# Nanobody substitutions against a Bacteroidota peptidase C39-like domain-containing protein

Target, a peptidase C39-like domain-containing protein from Bacteroidota: MSEDIKLDFKVELQAGQRMCWAAVAITVSKFYDKESESNQIDLAKDVFGENYDQFYSPESALSIYNNLSSELNRSLTRAEISEELINGRPITACMKHFVGWHLVVIYGISQNKLLIADPLLGEVQCEIDAFTDAYETYYSWTHTYKTKAANE

Starting nanobody, numbered sequentially along the chain: QVQLVESGGGLVQAGGSLRLSCAASGSTGTIANKGWYRQAPGKERELVAAILDDGITLYADSVKGRFTISRDNAKNTVYLQMNSLKPEDTAVYYCNFGFSEREGGILIRTNYWGKGTPVTVSS

In silico complex, binder last:
């Protein structure tokens, strides 16, 4: 019996064109640490200095605040998604197309739809199979970054 | 609600051409993105071509220069012109229409798939 699950996850729009990783790292960190005052621009400057609007790997980004649990070179099934969410863990998904990639966070599931924090679009809802194969038409879900609280 | 009807598939010799069509019924509203996908036996479904709501087109490297996606928004129809066909283009071709609406600050994405139209390219 599958129930609706929605984590108390706050979406942030990315602060720069190449900074979906920073938005994800910051929002995941704030999800697990409500007292955090970190922000995307300071984080990106710490990584890259003054020319900070640059791509950064999702693995590295989630590791900054010790929020990376594991990396999988695949999408998750509905059951796997539900298990992470039931245990209070948002899921970072790497969405790829021909020449680029984008990073989003799954923070909930309601009936047959995923609740997505997209650093470009804000809060998005879409069907699970559409997210997997046809997110924004041309993205597919290729990599998963499971998250954890920093003290785990 | 929205139904997608594909046509134009069939058997063709290598080097030949086919034109696929996919018409949406049940709605005359704005359609955001449209795409053609294909699935060969034993393989995962892959994106072949997309046309975005702003008219930008994207193509898989394997079809670039040979296939052309186009649309007729008045008819809610997307087309795929396939030229210089090769045996490796053999697959079931699917269209996908992506609809978007914003509800209270939340972006709702709904995708509809066609049933598929088989394309066989003989050597």
């Amino acid at each position: 019996m599958s129930e609706d699950i929605k984590l108390d996850f706050k979406v942030e729009l990315q602060a720069g064109q190449r900074m979906c990783w920073a938005a994800v790292a910051i929002t995941v960190s704030k999800f697990y640490d409500k007292e955090s005052e970190s922000n995307q621009i300071d984080l990106a400057k710490d990584v890259f200095g003054e020319n900070y609007d640059q791509f950064y790997s999702p693995e590295s980004a989630l590791s900054i605040y010790n929020n990376l649990s594991s990396e999988l070179n695949r999408s998750l099934t509905r059951a796997e998604i539900s298990e992470e969410l039931i245990n209070g863990r948002p899921i970072t998904a790497c969405m790829k197309h021909f020449v680029g990639w984008h990073l989003v966070v799954i923070y909930g599931i309601s009936q047959n739809k995923l609740l997505i924090a997209d650093p470009l679009l804000g809060e998005v809802q879409c069907e699970i199979d559409a997210f997997t194969d046809a997110y924004e038409t041309y993205y597919s879900w290729t990599h998963t970054y499971k998250t954890k609280a920093a003290n785990e | 609600q929205v139904q997608l009807v594909e046509s134009g598939g069939g058997l063709v010799q290598a080097g030949g051409s086919l034109r696929l069509s996919c018409a949406a019924s049940g709605s005359t509203g704005t359609i955001a993105n449209k795409g053609w996908y294909r699935q060969a036996p034993g393989k995962e479904r892959e994106l072949v071509a997309a046309i975005l709501d702003d008219g930008i087109t994207l193509y898989a490297d394997s079809v670039k220069g040979r296939f052309t996606i186009s649309r007729d928004n008045a008819k809610n129809t997307v087309y795929l012109q396939m030229n210089s066909l090769k045996p490796e283009d053999t697959a079931v071709y699917y269209c996908n229409f992506g609809f978007s609406e914003r509800e209270g600050g939340i972006l709702i994405r709904t995708n509809y798939w066609g049933k598929g139209t088989p394309v066989t390219v003989s050597s």

All structures and binding outcomes here were computed, not measured.

## CDR1 and CDR3

According to the prediction, K34P made the nanobody much worse at holding the target. K34, in CDR1, had only grazed target T137, yet with proline there the complex could not be modelled reliably. Proline restricts the backbone and cannot donate a backbone hydrogen bond, so it may have disturbed the local fold.

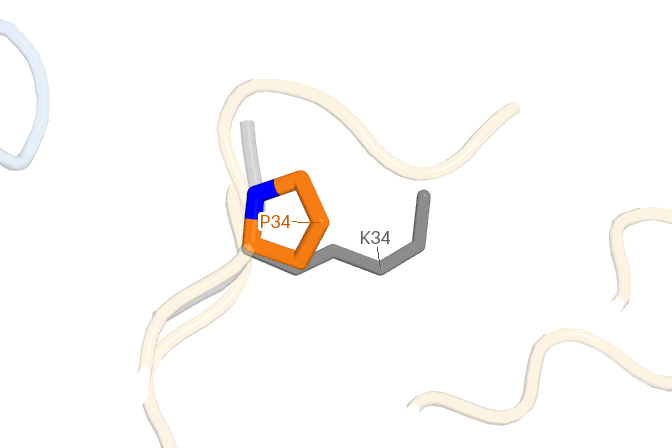
K34P is laid onto the parent's pose with no target residue near enough to draw, in the close-up colours of gray for old side chains, orange for new and blue for the target. In every panel, a dashed line is a polar contact in that particular model; the text counts only contacts that most of the models share.

With L107F in place, predicted binding was about the same as for the parent sequence. In CDR3, leucine and phenylalanine both rested against target L121 and V124 and made backbone hydrogen bonds with target E123 and Q125. Such pairing along a target strand uses no side-chain atoms, which may explain why another hydrophobic residue served equally well. The parent sequence was kept.

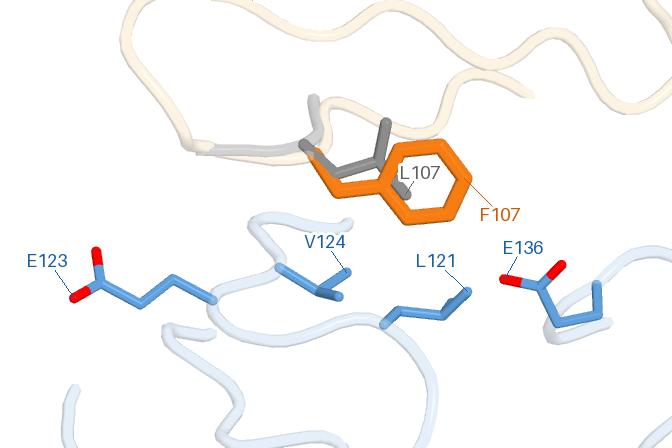
L107F is shown with target L121, E123, V124 and E136.

G35E/R102Q/R109L appeared to impair predicted binding severely, and the candidate had no dependable pose. Binder G35 and R102 had been marginal contacts, near target T137 and L121 respectively. R109, in CDR3, had paired with the backbone of target Q125, leaned on C126 and formed a salt bridge with E136. Leucine cannot make that bridge, and glutamate needs far more room than glycine, but no single substitution could be blamed.

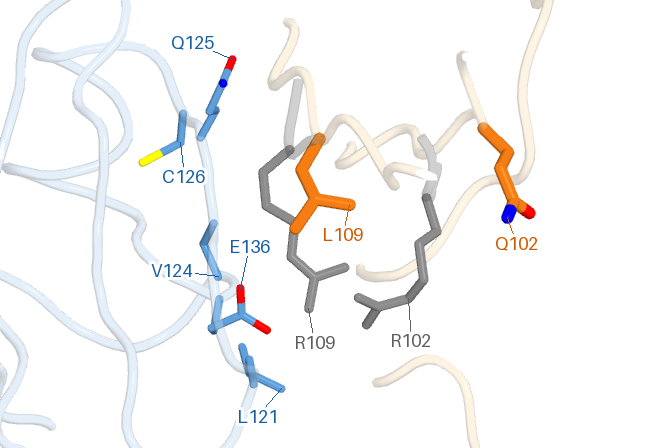
R109L and R102Q are laid onto the parent's pose beside target L121, V124, Q125, C126 and E136.

## CDR2 and the target's aromatic residues

For Y59F, predicted binding was steady. This CDR2 position only brushed target F98 with either ring, so the tyrosine hydroxyl seemed to contribute little. The substitution was not retained.

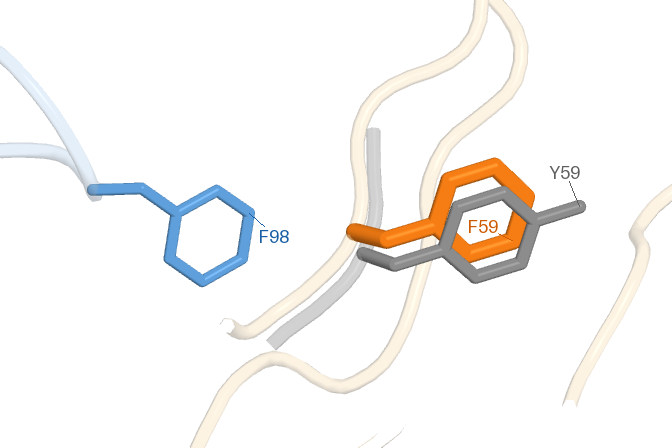
Y59F is shown with target F98.

L58I/R102E/L107P was a large loss for predicted binding, leaving no credible model of the complex. In the parent sequence, L58 had lain against target Y138, R102 had skimmed target L121, and L107 had paired with the strand carrying target E123 and Q125. Proline is poorly suited to strand pairing and was a plausible culprit, although the charge reversal at 102 and the altered branching at 58 were not tested separately.

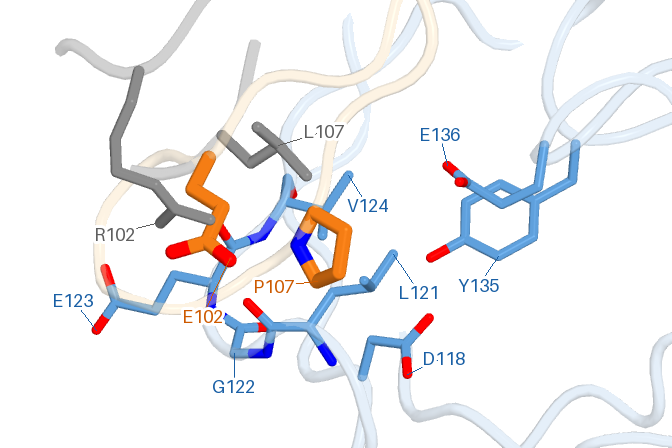
L107P and R102E are laid onto the parent's pose, with target residues including L121, E123, V124 and E136.

In the prediction, L52I left the nanobody no better or worse at holding the target. Isoleucine met target Y138 as leucine had, suggesting that this aromatic ring accepted either aliphatic shape from CDR2. Small rearrangements elsewhere, including a new hydrogen bond from framework Y37 to the backbone of target D133, brought no net benefit, and leucine stayed.

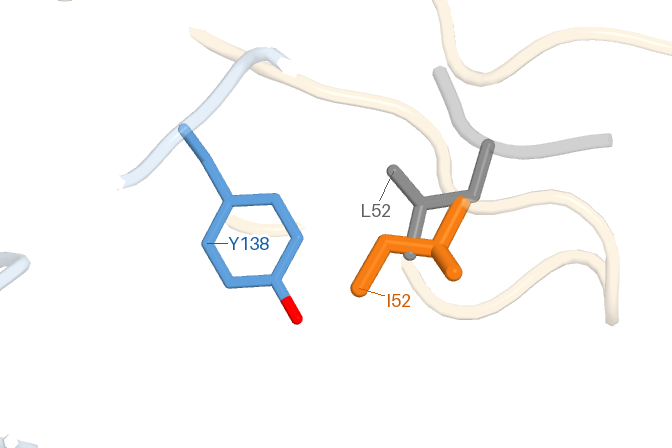
L52I is shown with target Y138.

With Y59V in place, modelled binding again matched that of the parent sequence. Valine remained on the fringe of target F98. Since removing the whole ring made no difference, position 59 seemed to carry little of the interface. The starting sequence was still the parent.

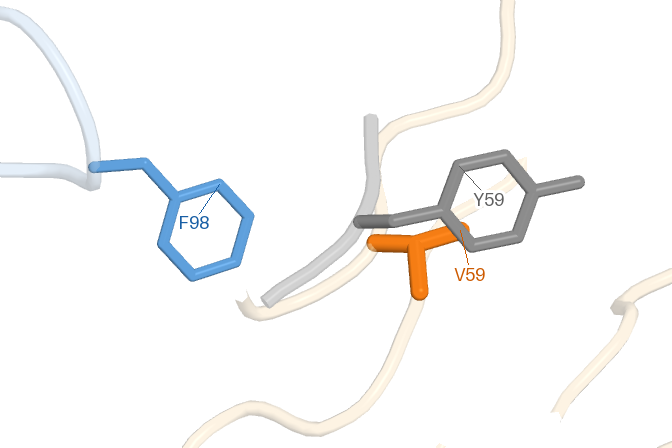
Y59V is shown with target F98.

## Around the target's A134–T137 loop

K34M appeared to improve predicted binding greatly. Like lysine, methionine made only glancing contact with target T137, and the differences lay elsewhere. Binder L58 reached target H97, binder N96 settled against T137, and binder N33 exchanged its hydrogen bond to T137 for one involving backbone. Meanwhile, binder R109 and N111 lost their packing against target C126 and A130, respectively.

The direct contacts did not explain so large a gain. An uncharged, flexible side chain may have supported the nanobody's binding face better than lysine, without the backbone constraint of proline. This candidate became the parent sequence.

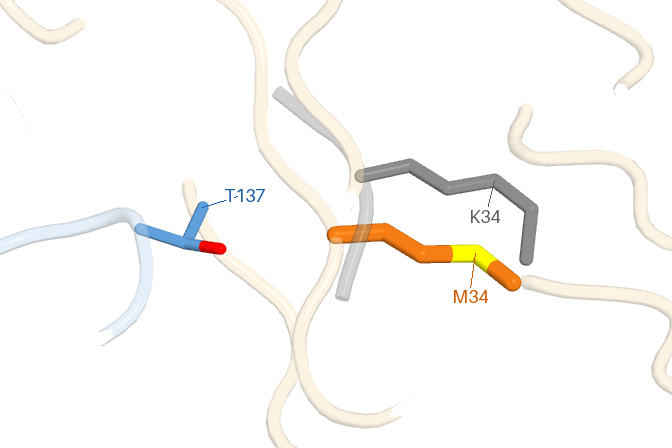
K34M is shown with target T137.

For L52R/Y59L/N111H, predicted binding was higher. R52 kept the contact with target Y138, and L59 stayed peripheral to target F98. The clearest change was in CDR3: N111 had hydrogen-bonded to target T137, whereas H111 nestled against A130, Y135 and E136 and hydrogen-bonded to the E136 backbone. Binder N33 also gained contact with target Y138, and binder G98 a backbone hydrogen bond to T137.

Histidine offers both a flat packing surface and polar nitrogens, which could suit a loop with exposed backbone. Its contribution was not isolated, however, and all three substitutions were carried forward together.

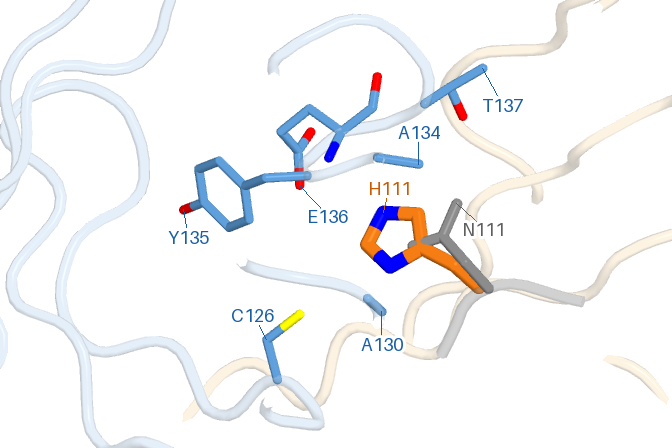
N111H is shown with target C126, A130, A134, Y135, E136 and T137.

G98V was a further gain for predicted binding. Glycine at this CDR3 position had offered a backbone hydrogen bond to target T137, and valine replaced it with packing against E136 and T137. Framework Y37 gained contact with target A134, while binder N33 and R109 lost packing against target Y138 and E136, respectively. A compact branched side chain probably filled space that glycine had left empty. V98 joined the parent sequence.

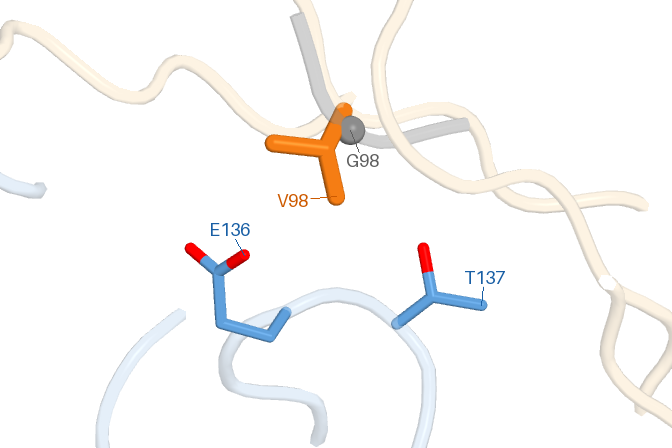
G98V is shown with target E136 and T137.

## CDR2 against target H97, F98 and Y138

According to the prediction, L58D/L59Y/L107R made the nanobody worse at holding the target. L58 had spanned target H97, F98 and Y138, but aspartate no longer reached H97. The restored Y59 remained marginal. R107 preserved the strand pairing and the contact with target L121, even adding a hydrogen bond to the L121 backbone, while binder H111 lost one to the backbone of target A134.

A short, charged side chain against an aromatic patch was a reasonable suspect, though the substitutions could not be judged individually. None was kept.

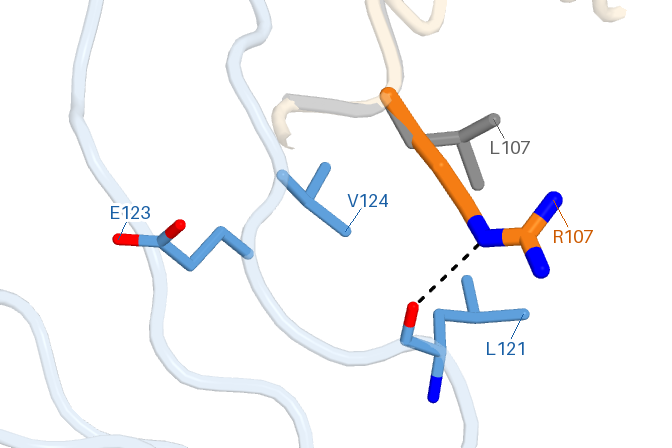
L107R is shown with target L121, E123 and V124.

With L58A in place, predicted binding was weaker than for the parent sequence. Alanine still touched target F98 and Y138 but, like aspartate, fell short of H97. Binder H111 again lost its hydrogen bond to the target A134 backbone, and a new backbone hydrogen bond between binder R52 and target Y138 did not compensate. This single substitution suggested that leucine's reach and nonpolar bulk mattered, and L58 was retained.

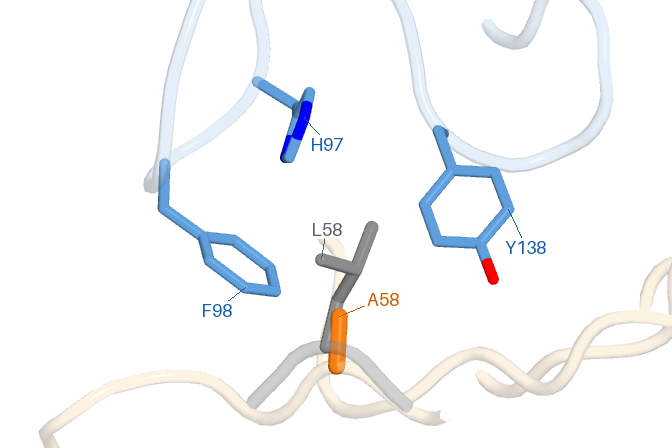
L58A is shown with target H97, F98 and Y138.

R52K appeared to have no effect on predicted binding. Lysine lay against target Y138 as arginine had, and binder N33 regained contact with that tyrosine. Together with the earlier isoleucine result, this suggested that Y138 mainly needed some aliphatic surface from position 52, which the stems of lysine and arginine also provide. The parent sequence kept R52.

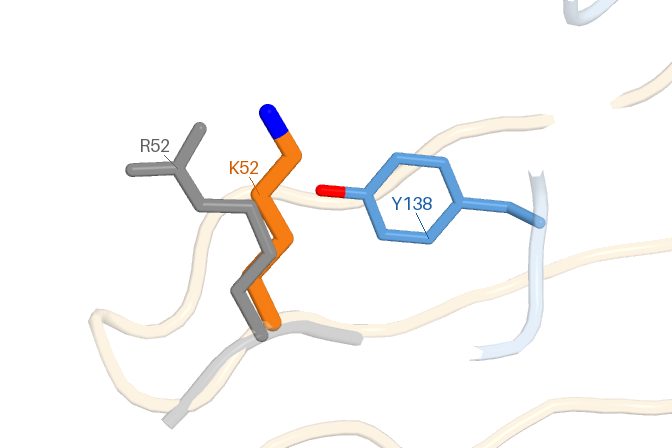
R52K is shown with target Y138.

## CDR3 and neighbouring positions

For I108Y, computed binding was unchanged. Both side chains rested on target Q125, and the larger ring found no additional partner. In a strand, consecutive side chains point in opposite directions, so position 108 probably faced away from the hydrophobic spot used by L107. Isoleucine stayed.

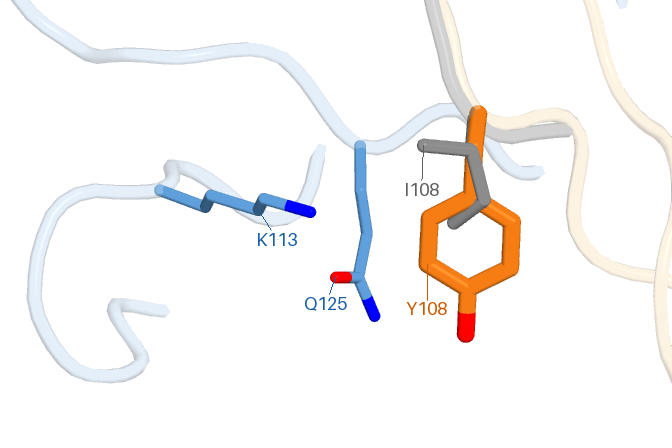
I108Y is shown with target K113 and Q125.

L58N/V98L/L107Y was a heavy loss for predicted binding, and no trustworthy pose emerged. The candidate altered the binder's contacts in separate places: L58 on the aromatic patch, V98 on target E136 and T137, and L107 on target L121. Asparagine is shorter and more polar than leucine, while the other replacements were bulkier than the residues they displaced. Any of these mismatches could have contributed, and the candidate was set aside.

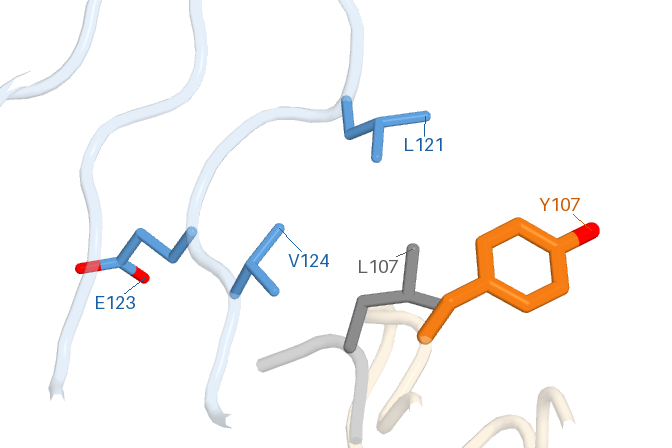
L107Y is laid onto the parent's pose beside target L121, E123 and V124.

The prediction for H111W was a nanobody much worse at holding the target. Histidine had fitted against target A130 and Y135 and hydrogen-bonded to the backbones of A134 and E136. Tryptophan spread further, adding packing against C126, A134 and E136, but lost the hydrogen bond to E136. Framework Y37 also lost its contact with target A134.

The larger ring may have pushed the surrounding surfaces out of register, showing that touching more of the target need not mean fitting it better. H111 was retained.

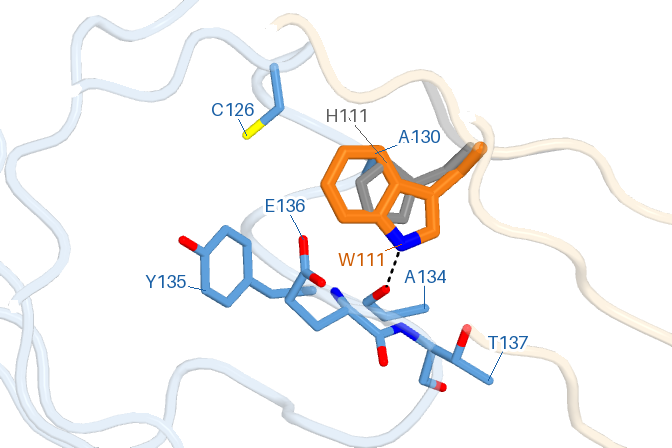
H111W is shown with target C126, A130, A134, Y135, E136 and T137.

With N33L/L107Y/I108M in place, predicted binding was far weaker than for the parent sequence, and the model gave no reliable arrangement of the partners. N33, in CDR1, had hydrogen-bonded to both the side chain and the backbone of target E136, which a leucine side chain cannot do. L107 and I108 had rested on target L121 and Q125. L107Y had now featured in two candidates with large losses, but never alone, and phenylalanine had been tolerated there, so the cause stayed unresolved.

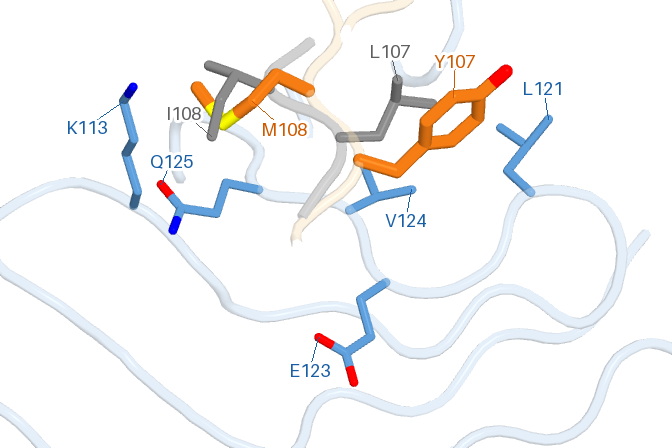
L107Y and I108M are shown with target K113, L121, E123, V124 and Q125.

## The interface as a whole

The best design carried K34M/L52R/Y59L/G98V/N111H. It had a confidently modelled interface and was predicted to bind far better than the starting nanobody.

Its sequence was: QVQLVESGGGLVQAGGSLRLSCAASGSTGTIANMGWYRQAPGKERELVAAIRDDGITLLADSVKGRFTISRDNAKNTVYLQMNSLKPEDTAVYYCNFVFSEREGGILIRTHYWGKGTPVTVSS

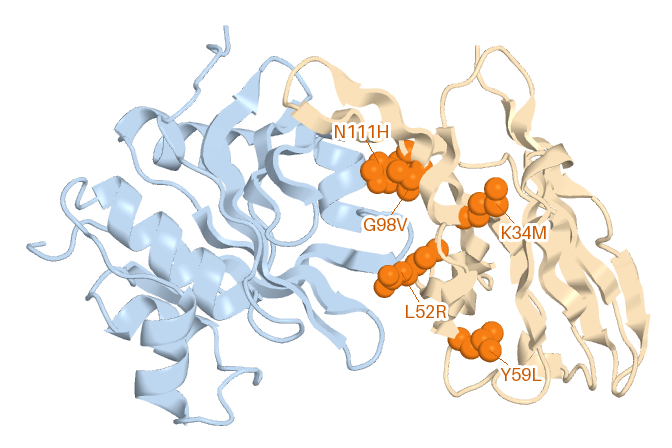
The whole final complex is shown with the target in pale blue, the nanobody in pale orange and the side chains that differ from the start as orange spheres.

Along the target's E123–Q125 strand, the predictions favored a CDR3 backbone able to pair through positions 107 and 109. Leucine or phenylalanine at 107 covered target L121, and R109 supplied a salt bridge to target E136. Against the target's A134–T137 loop, they favored compact valine at 98 and histidine over tryptophan at 111. Polar N33 and N96 provided hydrogen bonds there, supported by framework Y37 and W113 on target A134.

On the aromatic patch of target H97, F98 and Y138, the models preferred leucine at binder position 58, with framework L47 and A60 alongside. Methionine at 34 was strongly favored despite hardly contacting the target, whereas positions 52, 59 and 108 each tolerated alternatives.

The clearest predicted liabilities were proline at 34, trimming 58 to alanine and enlarging 111 to tryptophan. Proline at 107, and removing the polar side chains of N33 or R109, also looked risky, although that evidence came only from combined substitutions.